# Nanobody edits against a Nocardia CSD domain-containing protein

Target, a CSD domain-containing protein from Nocardia (possibly one domain of it): MKTGIVAWYDVKLGYGFIARGAGEKDLFVHFSGLADRDARIPVAGDAVVFDIEVGLRGPKAVNARILAGPGGEPQPAAVPERR

Starting nanobody, numbered sequentially along the chain: QVQLQESGGGLVQAGGSLRLSCAASGTTVSSNIFGWYRQAPGKERELVAGIVRGDVRFYADSVKGRFTISRDNAKNTVYLQMNSLKPEDTAVYYCAVFVRDPNNPNRLIRYWGQGTQVTVSS

Here is the predicted structure of the unmutated complex.
Amino acid sequence: MKTGIVAWYDVKLGYGFIARGAGEKDLFVHFSGLADRDARIPVAGDAVVFDIEVGLRGPKAVNARILAGPGGEPQPAAVPERR
Amino acid sequence: QVQLQESGGGLVQAGGSLRLSCAASGTTVSSNIFGWYRQAPGKERELVAGIVRGDVRFYADSVKGRFTISRDNAKNTVYLQMNSLKPEDTAVYYCAVFVRDPNNPNRLIRYWGQGTQVTVSS
Repeated sequence: MKTGIVAWYDVKLGYGFIARGAGEKDLFVHFSGLADRDARIPVAGDAVVFDIEVGLRGPKAVNARILAGPGGEPQPAAVPERR
Repeated sequence: QVQLQESGGGLVQAGGSLRLSCAASGTTVSSNIFGWYRQAPGKERELVAGIVRGDVRFYADSVKGRFTISRDNAKNTVYLQMNSLKPEDTAVYYCAVFVRDPNNPNRLIRYWGQGTQVTVSS
């Protein structure tokens, strides 16, 4: 299980990338790789935990969960709060 | 120009401690997301600790309870206190900052330091 920072995520496209170290590509994450699809959609700066699976197009994040947002808010337990 | 300079690495025996420093220029530590990454030979670079706005901290499971990330806004510096070090902590440690892209506000630009070697002997 790995931890990372979301570099960007596009809601319209349904995917984004998790930042990796220098000299390596960012790690792809598709909407289907999110562990709790009822949780809020990732945004740039979210801290996430995930596993890596090697698919036909290379490595991707799977079972991804949000740990904290860029403003420090913890992940809601079951349902994102709208305000 | 954003620049990060790590220091504090070295050789230490298992069970020992080190404190890494990341001095930042061209950006402020209080307003951006900082992370410490590490890369062992033959392995992918992995995030071990991060600090976000409001001093919320997060850690990889492998270092929880042993590593502490912090920052000193007056010195514009981020720290990683590493206690109870193990041989598997041996790696090059990199500081990273994530800054909002002014031309694409839904994306972050990240900047890396050059790294500092930490070697833990058994």

All structures and outcomes here were computed, and no binding was measured.

## Trial 1

The edit was aspartate in place of the binder's Leu108, a CDR3 residue that lay against target Ala44 and made a backbone-to-backbone hydrogen bond with target Ala7. With aspartate in place, the binder was predicted to fall far short of the running best, here the starting design, and the edit was dropped. No reliable pose emerged. Burying a charge against a nonpolar patch was probably costly.

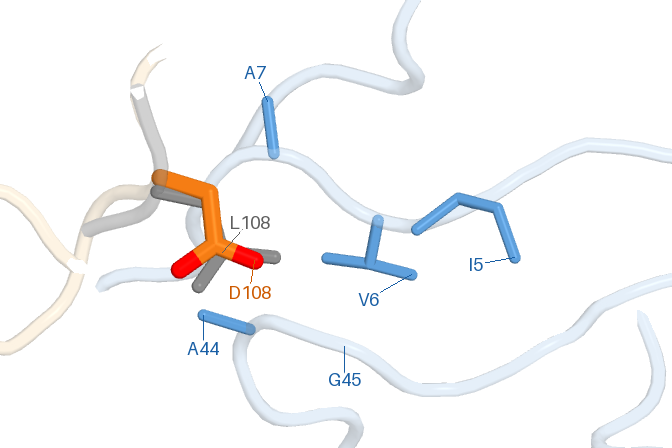
Aspartate in place of Leu108, overlaid on the earlier pose near target Ala7 and Ala44, with the old side chain gray, the new one orange and target residues blue. Here and below, any dashes link polar atoms that lie close in one sampled model; the description keeps to bonds found in a majority of the models.

## Trial 2

Glycine went in place of Phe58 in CDR2, whose ring rested on target Thr3, Ile5 and Ala47. Carrying glycine, the binder had a far weaker predicted interaction than the running best, and the edit was discarded. Its position on the target became uncertain, probably because nothing was left to cover that largely hydrophobic strand surface.

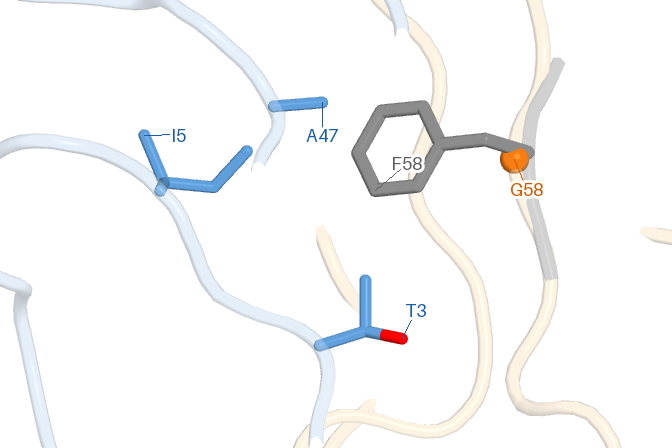
Glycine in place of Phe58, overlaid on the earlier pose beside target Thr3, Ile5 and Ala47.

## Trial 3

This trial put tyrosine in place of Phe58, serine in place of Tyr59, methionine in place of Phe98 and isoleucine in place of Arg110. Phe58 and Phe98 both met target Ile5, while Tyr59 had no lasting contact. Arg110, in CDR3, lay against target Ala19 and formed a salt bridge with target Asp26.

The prediction placed the variant far below the running best, and nothing was kept. It could not be placed with confidence. Altering both rings at Ile5 and removing the salt bridge were plausible costs, but could not be separated.

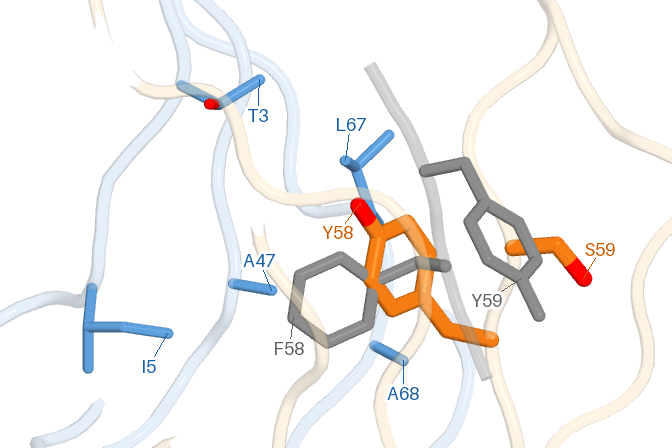
Tyrosine in place of Phe58 and serine in place of Tyr59, near target Thr3, Ile5 and Ala47.

## Trial 4

The edit was tyrosine in place of Arg107, a CDR3 residue that leaned on target Trp8. Binding was modelled for the edit, which hurt it badly, so arginine stayed. There was no dependable pose. A flexible, positive side chain may have suited the tryptophan ring better than a stiff, neutral one.

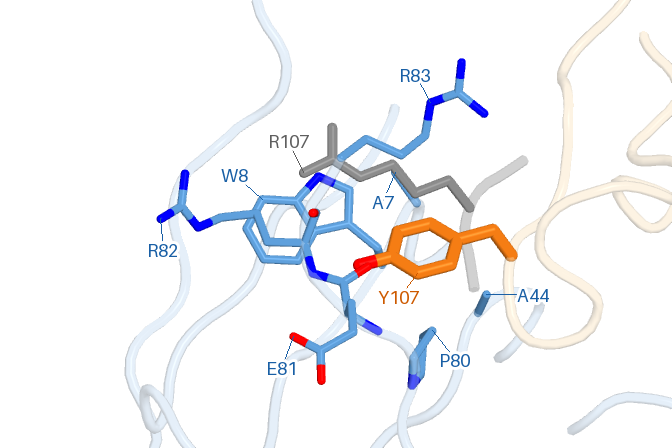
Tyrosine in place of Arg107, with target Ala7, Trp8 and Ala44.

## Trial 5

CDR2 received lysine in place of Arg53 and tyrosine in place of Phe58. Arg53 only grazed the target's Pro70–Gly72 loop, while Phe58 covered target Thr3, Ile5 and Ala47. Relative to the running best, the pair was expected to bind far worse and was dropped. The pose was unresolved. Tyrosine 58 also featured in trial 3, hinting that its hydroxyl fitted poorly, though it was never tested alone.

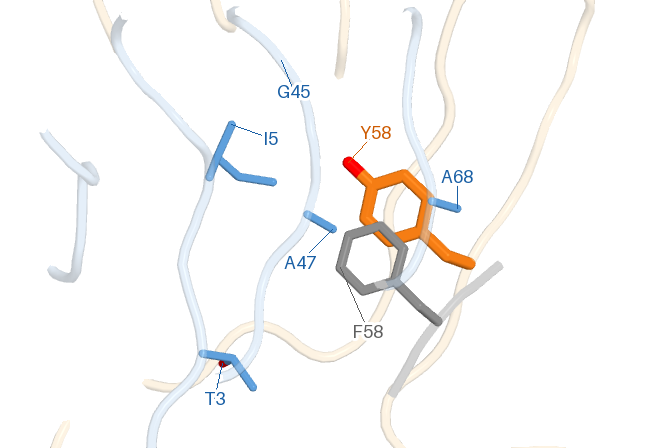
Tyrosine in place of Phe58, beside target Thr3, Ile5 and Ala47.

## Trial 6

Leucine went in place of Val56, a CDR2 residue touching target Gly72. With leucine in place, the binder was predicted to underperform the running best, which was retained. No trustworthy pose was found. The longer side chain may have crowded the target loop.

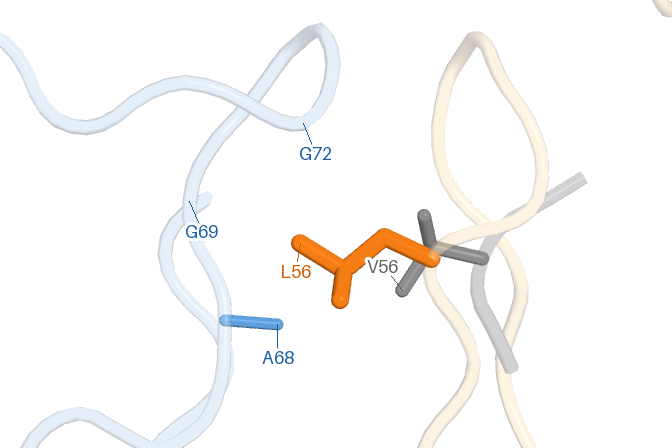
Leucine in place of Val56, near target Ala68, Gly69 and Gly72.

## Trial 7

The edits were valine in place of Phe34 (CDR1), leucine in place of Val52 (CDR2), and proline in place of Val99 and glycine in place of Asn106 (both CDR3). Val52 brushed target Gly69 and Pro70, and Asn106 brushed target Ala7, Trp8 and Ala44. The other two had no consistent contact.

Carrying these edits, the binder formed a stronger predicted interaction and became the running best. Leu52 settled against target Ala68, while the other edited positions stayed peripheral. The binder's Tyr37 and Arg45 gained hydrogen bonds to the backbone of target Ala19 and Ala22, respectively, although Phe58 lost target Ile5. Leucine's longer nonpolar reach may have helped, but no edit was isolated.

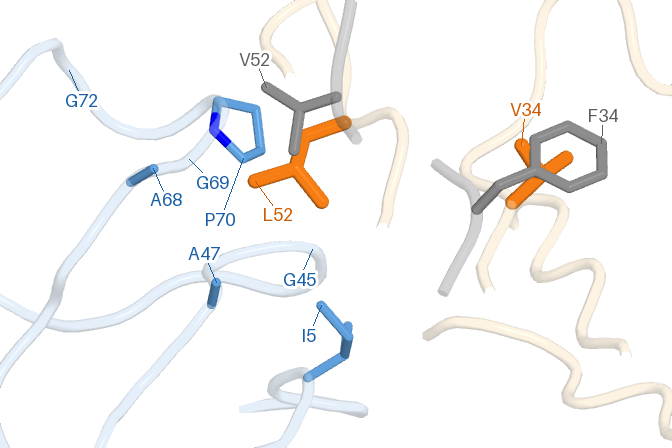
Leucine in place of Val52 and valine in place of Phe34, with target Ala47, Ala68, Gly69 and Pro70.

## Trial 8

Tyrosine went in place of Leu108, which sat against target Ala7 and Ala44 and bonded to the Ala7 backbone. The computed result placed it far below the running best, so leucine remained. The complex had no well-defined arrangement. Taken with trial 1, this suggested a snug nonpolar site that accepted neither a charge nor a large ring.

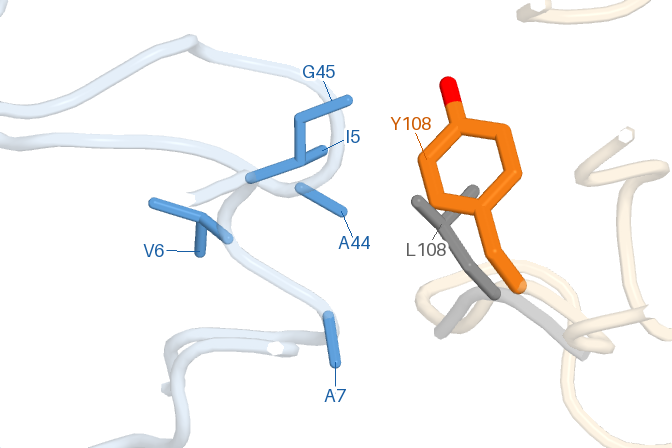
Tyrosine in place of Leu108, near target Ile5, Ala7 and Ala44.

## Trial 9

This trial combined leucine in place of Ile33, a CDR1 residue resting on target Gly45, with tryptophan in place of Val56, which skimmed target Ala68. Binding was modelled for the pair, which weakened it greatly, and both were dropped. The binder found no convincing position. Either the altered branching at 33 or the bulk at 56 could have been responsible.

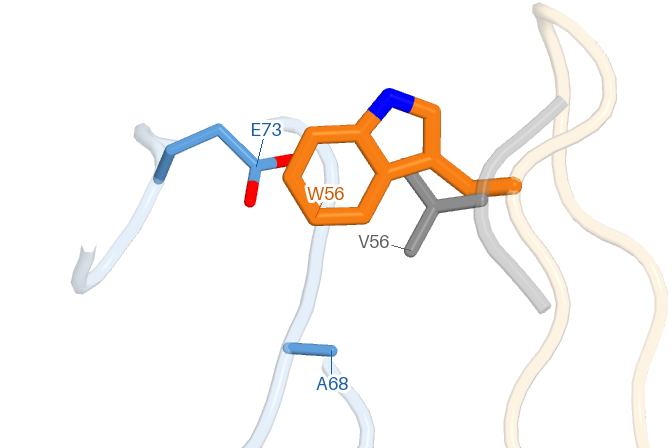
Tryptophan in place of Val56, overlaid on the earlier pose near target Ala68 and Glu73.

## Trial 10

The edits were glycine in place of Arg53, now against target Pro70, and tyrosine in place of Leu108, beside target Ala7 and Ala44. Relative to the running best, the variant was expected to bind far worse and was set aside. Its pose was uncertain. Tyrosine 108 had been as damaging alone, so little could be learned about glycine 53.

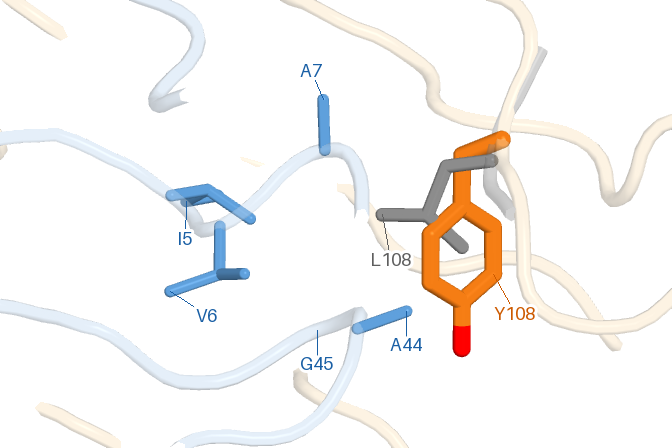
Tyrosine in place of Leu108, with target Ile5, Ala7 and Ala44.

## Trial 11

Tyrosine went in place of Arg100, a CDR3 residue with no persistent target contact. With tyrosine in place, the binder was predicted to outbind the running best and replaced it.

Tyr100 hydrogen-bonded to the backbone of target Ala44, and the pose shifted. The binder's Trp112 reached target Arg20, while its Arg45 lost the bond to target Ala22. A rigid ring with a polar tip probably engaged this surface better than the flexible arginine had.

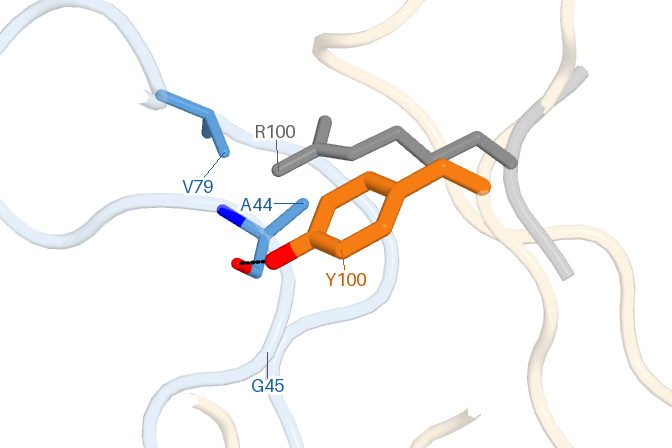
Tyrosine in place of Arg100, near target Ala44 and Gly45.

## Trial 12

The edit was glycine in place of Asp55, a CDR2 residue with no regular hold on the target. Carrying glycine, the binder had a stronger computed interaction and became the running best.

Gly55 made no lasting contact either, but the pose moved again. The binder's Glu46 formed a salt bridge with target Lys2, Leu52 reached target Ala47, and Arg53 made a backbone hydrogen bond with target Pro70. Hydrogen bonds from binder Tyr37 and Leu47 were lost. The effect was presumably indirect, perhaps because glycine let CDR2 turn more easily.

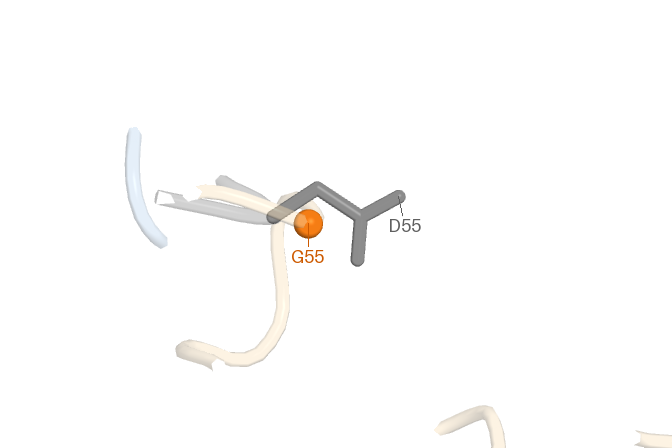
Glycine in place of Asp55, with the old binder overlaid on the new pose and no target residue close enough to draw.

## Trial 13

Methionine went in place of Ile33, which contacted target Gly45 and Pro70. The prediction put it far below the running best, and it was not kept. No reliable pose was obtained. A long, unbranched side chain may have fitted poorly so close to the target backbone.

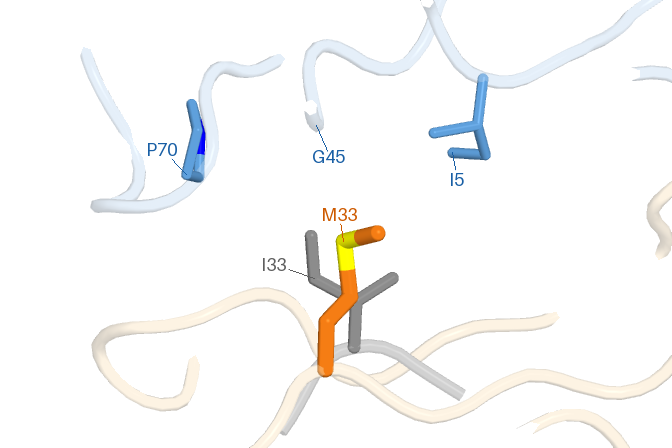
Methionine in place of Ile33, with target Ile5, Gly45 and Pro70.

## Trial 14

This trial put threonine in place of Ile33, still against target Gly45 and Pro70, and glycine in place of Asn103, a CDR3 residue without stable contacts. Binding was modelled for the pair, which improved it, and both were carried forward.

Thr33 only grazed target Ile5, Gly103 stayed uninvolved, and binder Arg53 lost target Pro70, so the contacts did not explain the gain. Threonine branches next to the backbone as isoleucine does, unlike leucine or methionine. That shape may have mattered, though glycine 103 could have supplied the benefit.

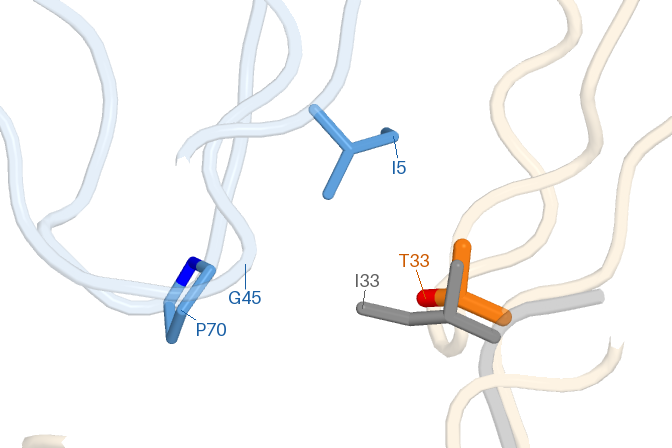
Threonine in place of Ile33, with target Ile5, Gly45 and Pro70.

## Trial 15

The edits were glycine in place of Phe58, glutamate in place of Tyr59, threonine in place of Arg107 and isoleucine in place of Leu108. Phe58 covered target Thr3, Ile5 and Ala47, and Leu108 met target Ile5 and Ala7. Tyr59 lightly touched target Thr3, as Arg107 did target Ala7 and Ala44.

Relative to the running best, the variant was expected to bind far worse, and all four were dropped. It had no credible pose. Glycine 58 had been very harmful alone and might have sufficed here.

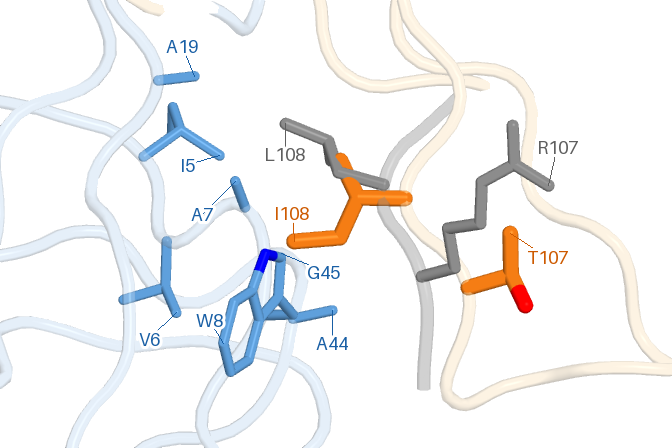
Isoleucine in place of Leu108 and threonine in place of Arg107, overlaid on the earlier pose near target Ile5, Ala7, Trp8 and Ala44.

## Trial 16

Isoleucine went in place of Thr28, a CDR1 residue without sustained contact, and alanine in place of Val56, which brushed target Ala68. With these in place, the binder was predicted to underperform the running best, and neither was kept. Neither new residue held on to the target. Alongside the larger replacements tried earlier, this hinted that valine's size suited position 56, although isoleucine 28 might have contributed.

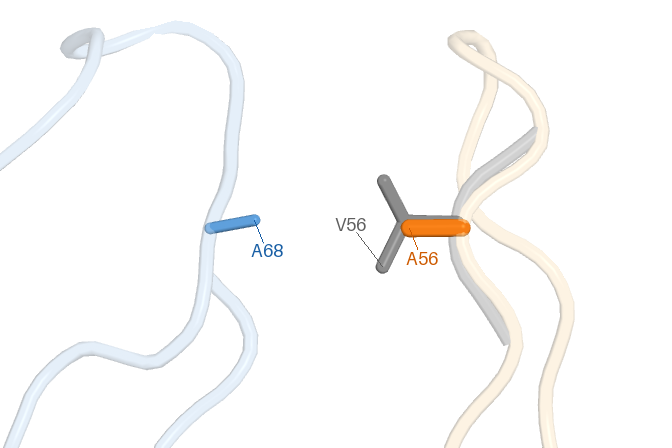
Alanine in place of Val56, near target Ala68.

## Trial 17

The edits were methionine in place of Leu52, which lay against target Ala47 and Ala68, and proline in place of Gly106, which skimmed target Ala7, Trp8 and Ala44. Carrying both, the binder formed a stronger predicted interaction and became the running best.

Both positions kept their partners. The binder's Arg53 gained contact with target Gly71, and its framework Asp61 hydrogen-bonded to the backbone of target Met1. Methionine may have adapted better to the alanines, or proline may have stiffened CDR3.

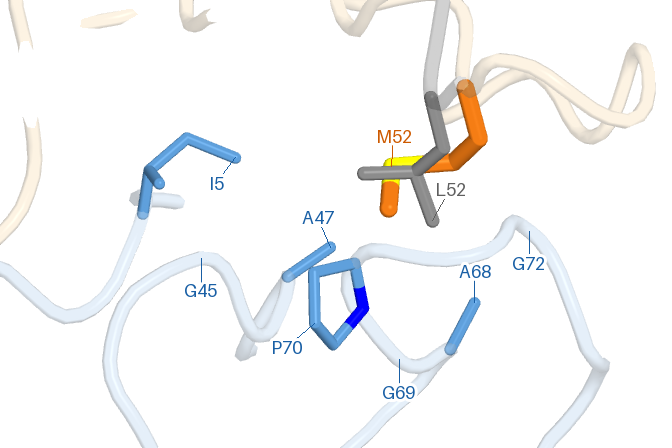
Methionine in place of Leu52, with target Ala47 and Ala68.

## Trial 18

CDR3 received arginine in place of Tyr100, by now resting on target Pro70 and Gly71, and lysine in place of Pro106, at the edge of target Ala7, Trp8 and Ala44. The prediction placed the pair far below the running best, and it was discarded.

Arg100 only brushed target Ala44 and Pro70, Lys106 remained marginal, and binder Asp61 lost target Met1. Losing the ring was a likely cause, consistent with trial 11, though lysine may have added to it.

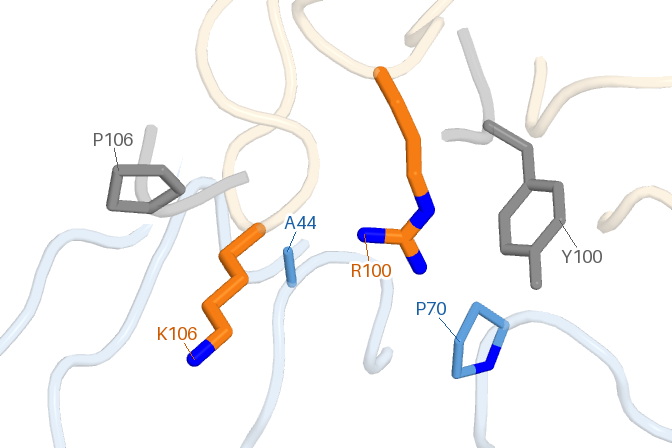
Arginine in place of Tyr100 and lysine in place of Pro106 near target Ala44 and Pro70, with the old binder overlaid on the new pose.

## Trial 19

Isoleucine went in place of Gly54, a CDR2 residue that grazed target Gly71 and Gly72, and methionine in place of Tyr100, which lay on target Pro70 and Gly71. Binding was modelled for the pair, which hurt it severely, and both were dropped.

Ile54 pressed against the two target glycines, and Met100 met target Ala44 instead of the Pro70 loop. The binder's Arg53 lost target Gly71, and Phe58 lost target Thr3. The new contacts evidently did not compensate, perhaps because the ring was missed or isoleucine strained CDR2.

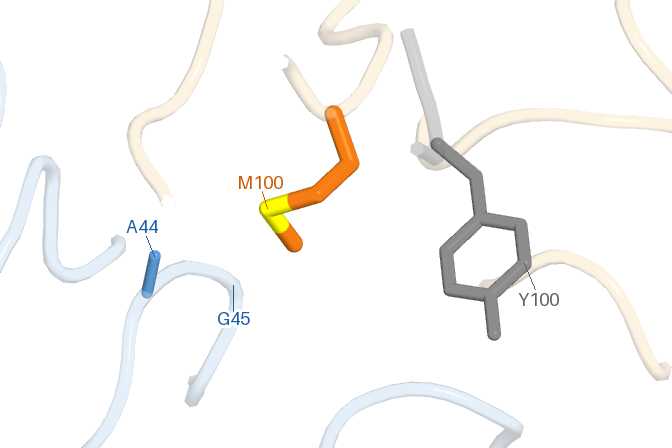
Methionine in place of Tyr100 near target Ala44 and Gly45, with the old binder overlaid on the new pose.

## The best design

The design from trial 17 was the best overall: QVQLQESGGGLVQAGGSLRLSCAASGTTVSSNTVGWYRQAPGKERELVAGIMRGGVRFYADSVKGRFTISRDNAKNTVYLQMNSLKPEDTAVYYCAVFPYDPGNPPRLIRYWGQGTQVTVSS

It carried Thr33, Val34, Met52, Gly55, Pro99, Tyr100, Gly103 and Pro106. Its interface was modelled with confidence, and it was predicted to bind far better than the starting design.

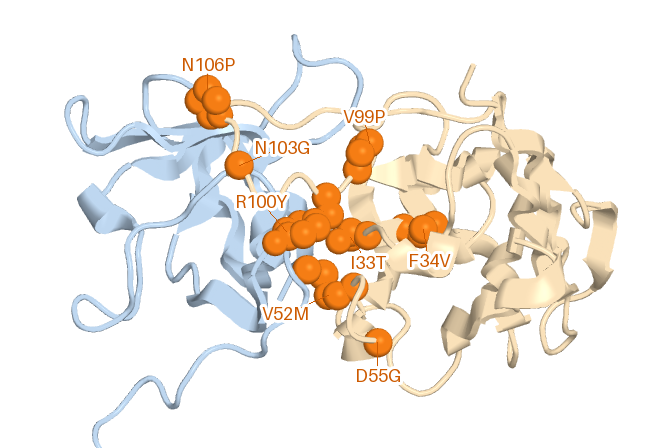
The final complex, with the target pale blue, the binder pale orange and side chains that differ from the start as orange spheres.

## What the target wants from a binder

The predictions favored nonpolar cover for the target's strand surface around Thr3, Ile5, Ala7, Ala47 and Ala68, supplied by the binder's Leu47, Met52, Phe58, Phe98 and Leu108. Leu108 also paired its backbone with target Ala7. They favored tyrosine at binder position 100, against target Pro70 and Gly71, and arginine at 107, against target Trp8. Around this core, binder Glu44, Glu46 and Arg110 formed salt bridges with target Lys25, Lys2 and Asp26, respectively, though none was tested alone.

In the binder's loops, the predictions favored glycine at 55, valine at 56 and probably a compact, branched residue at 33. Clear changes to avoid were aspartate or tyrosine at 108, glycine at 58, tyrosine at 107 and methionine at 33, with a smaller penalty for leucine at 56. Tyrosine at 58 and methionine at 100 also looked unfavorable, but only in combination with other edits.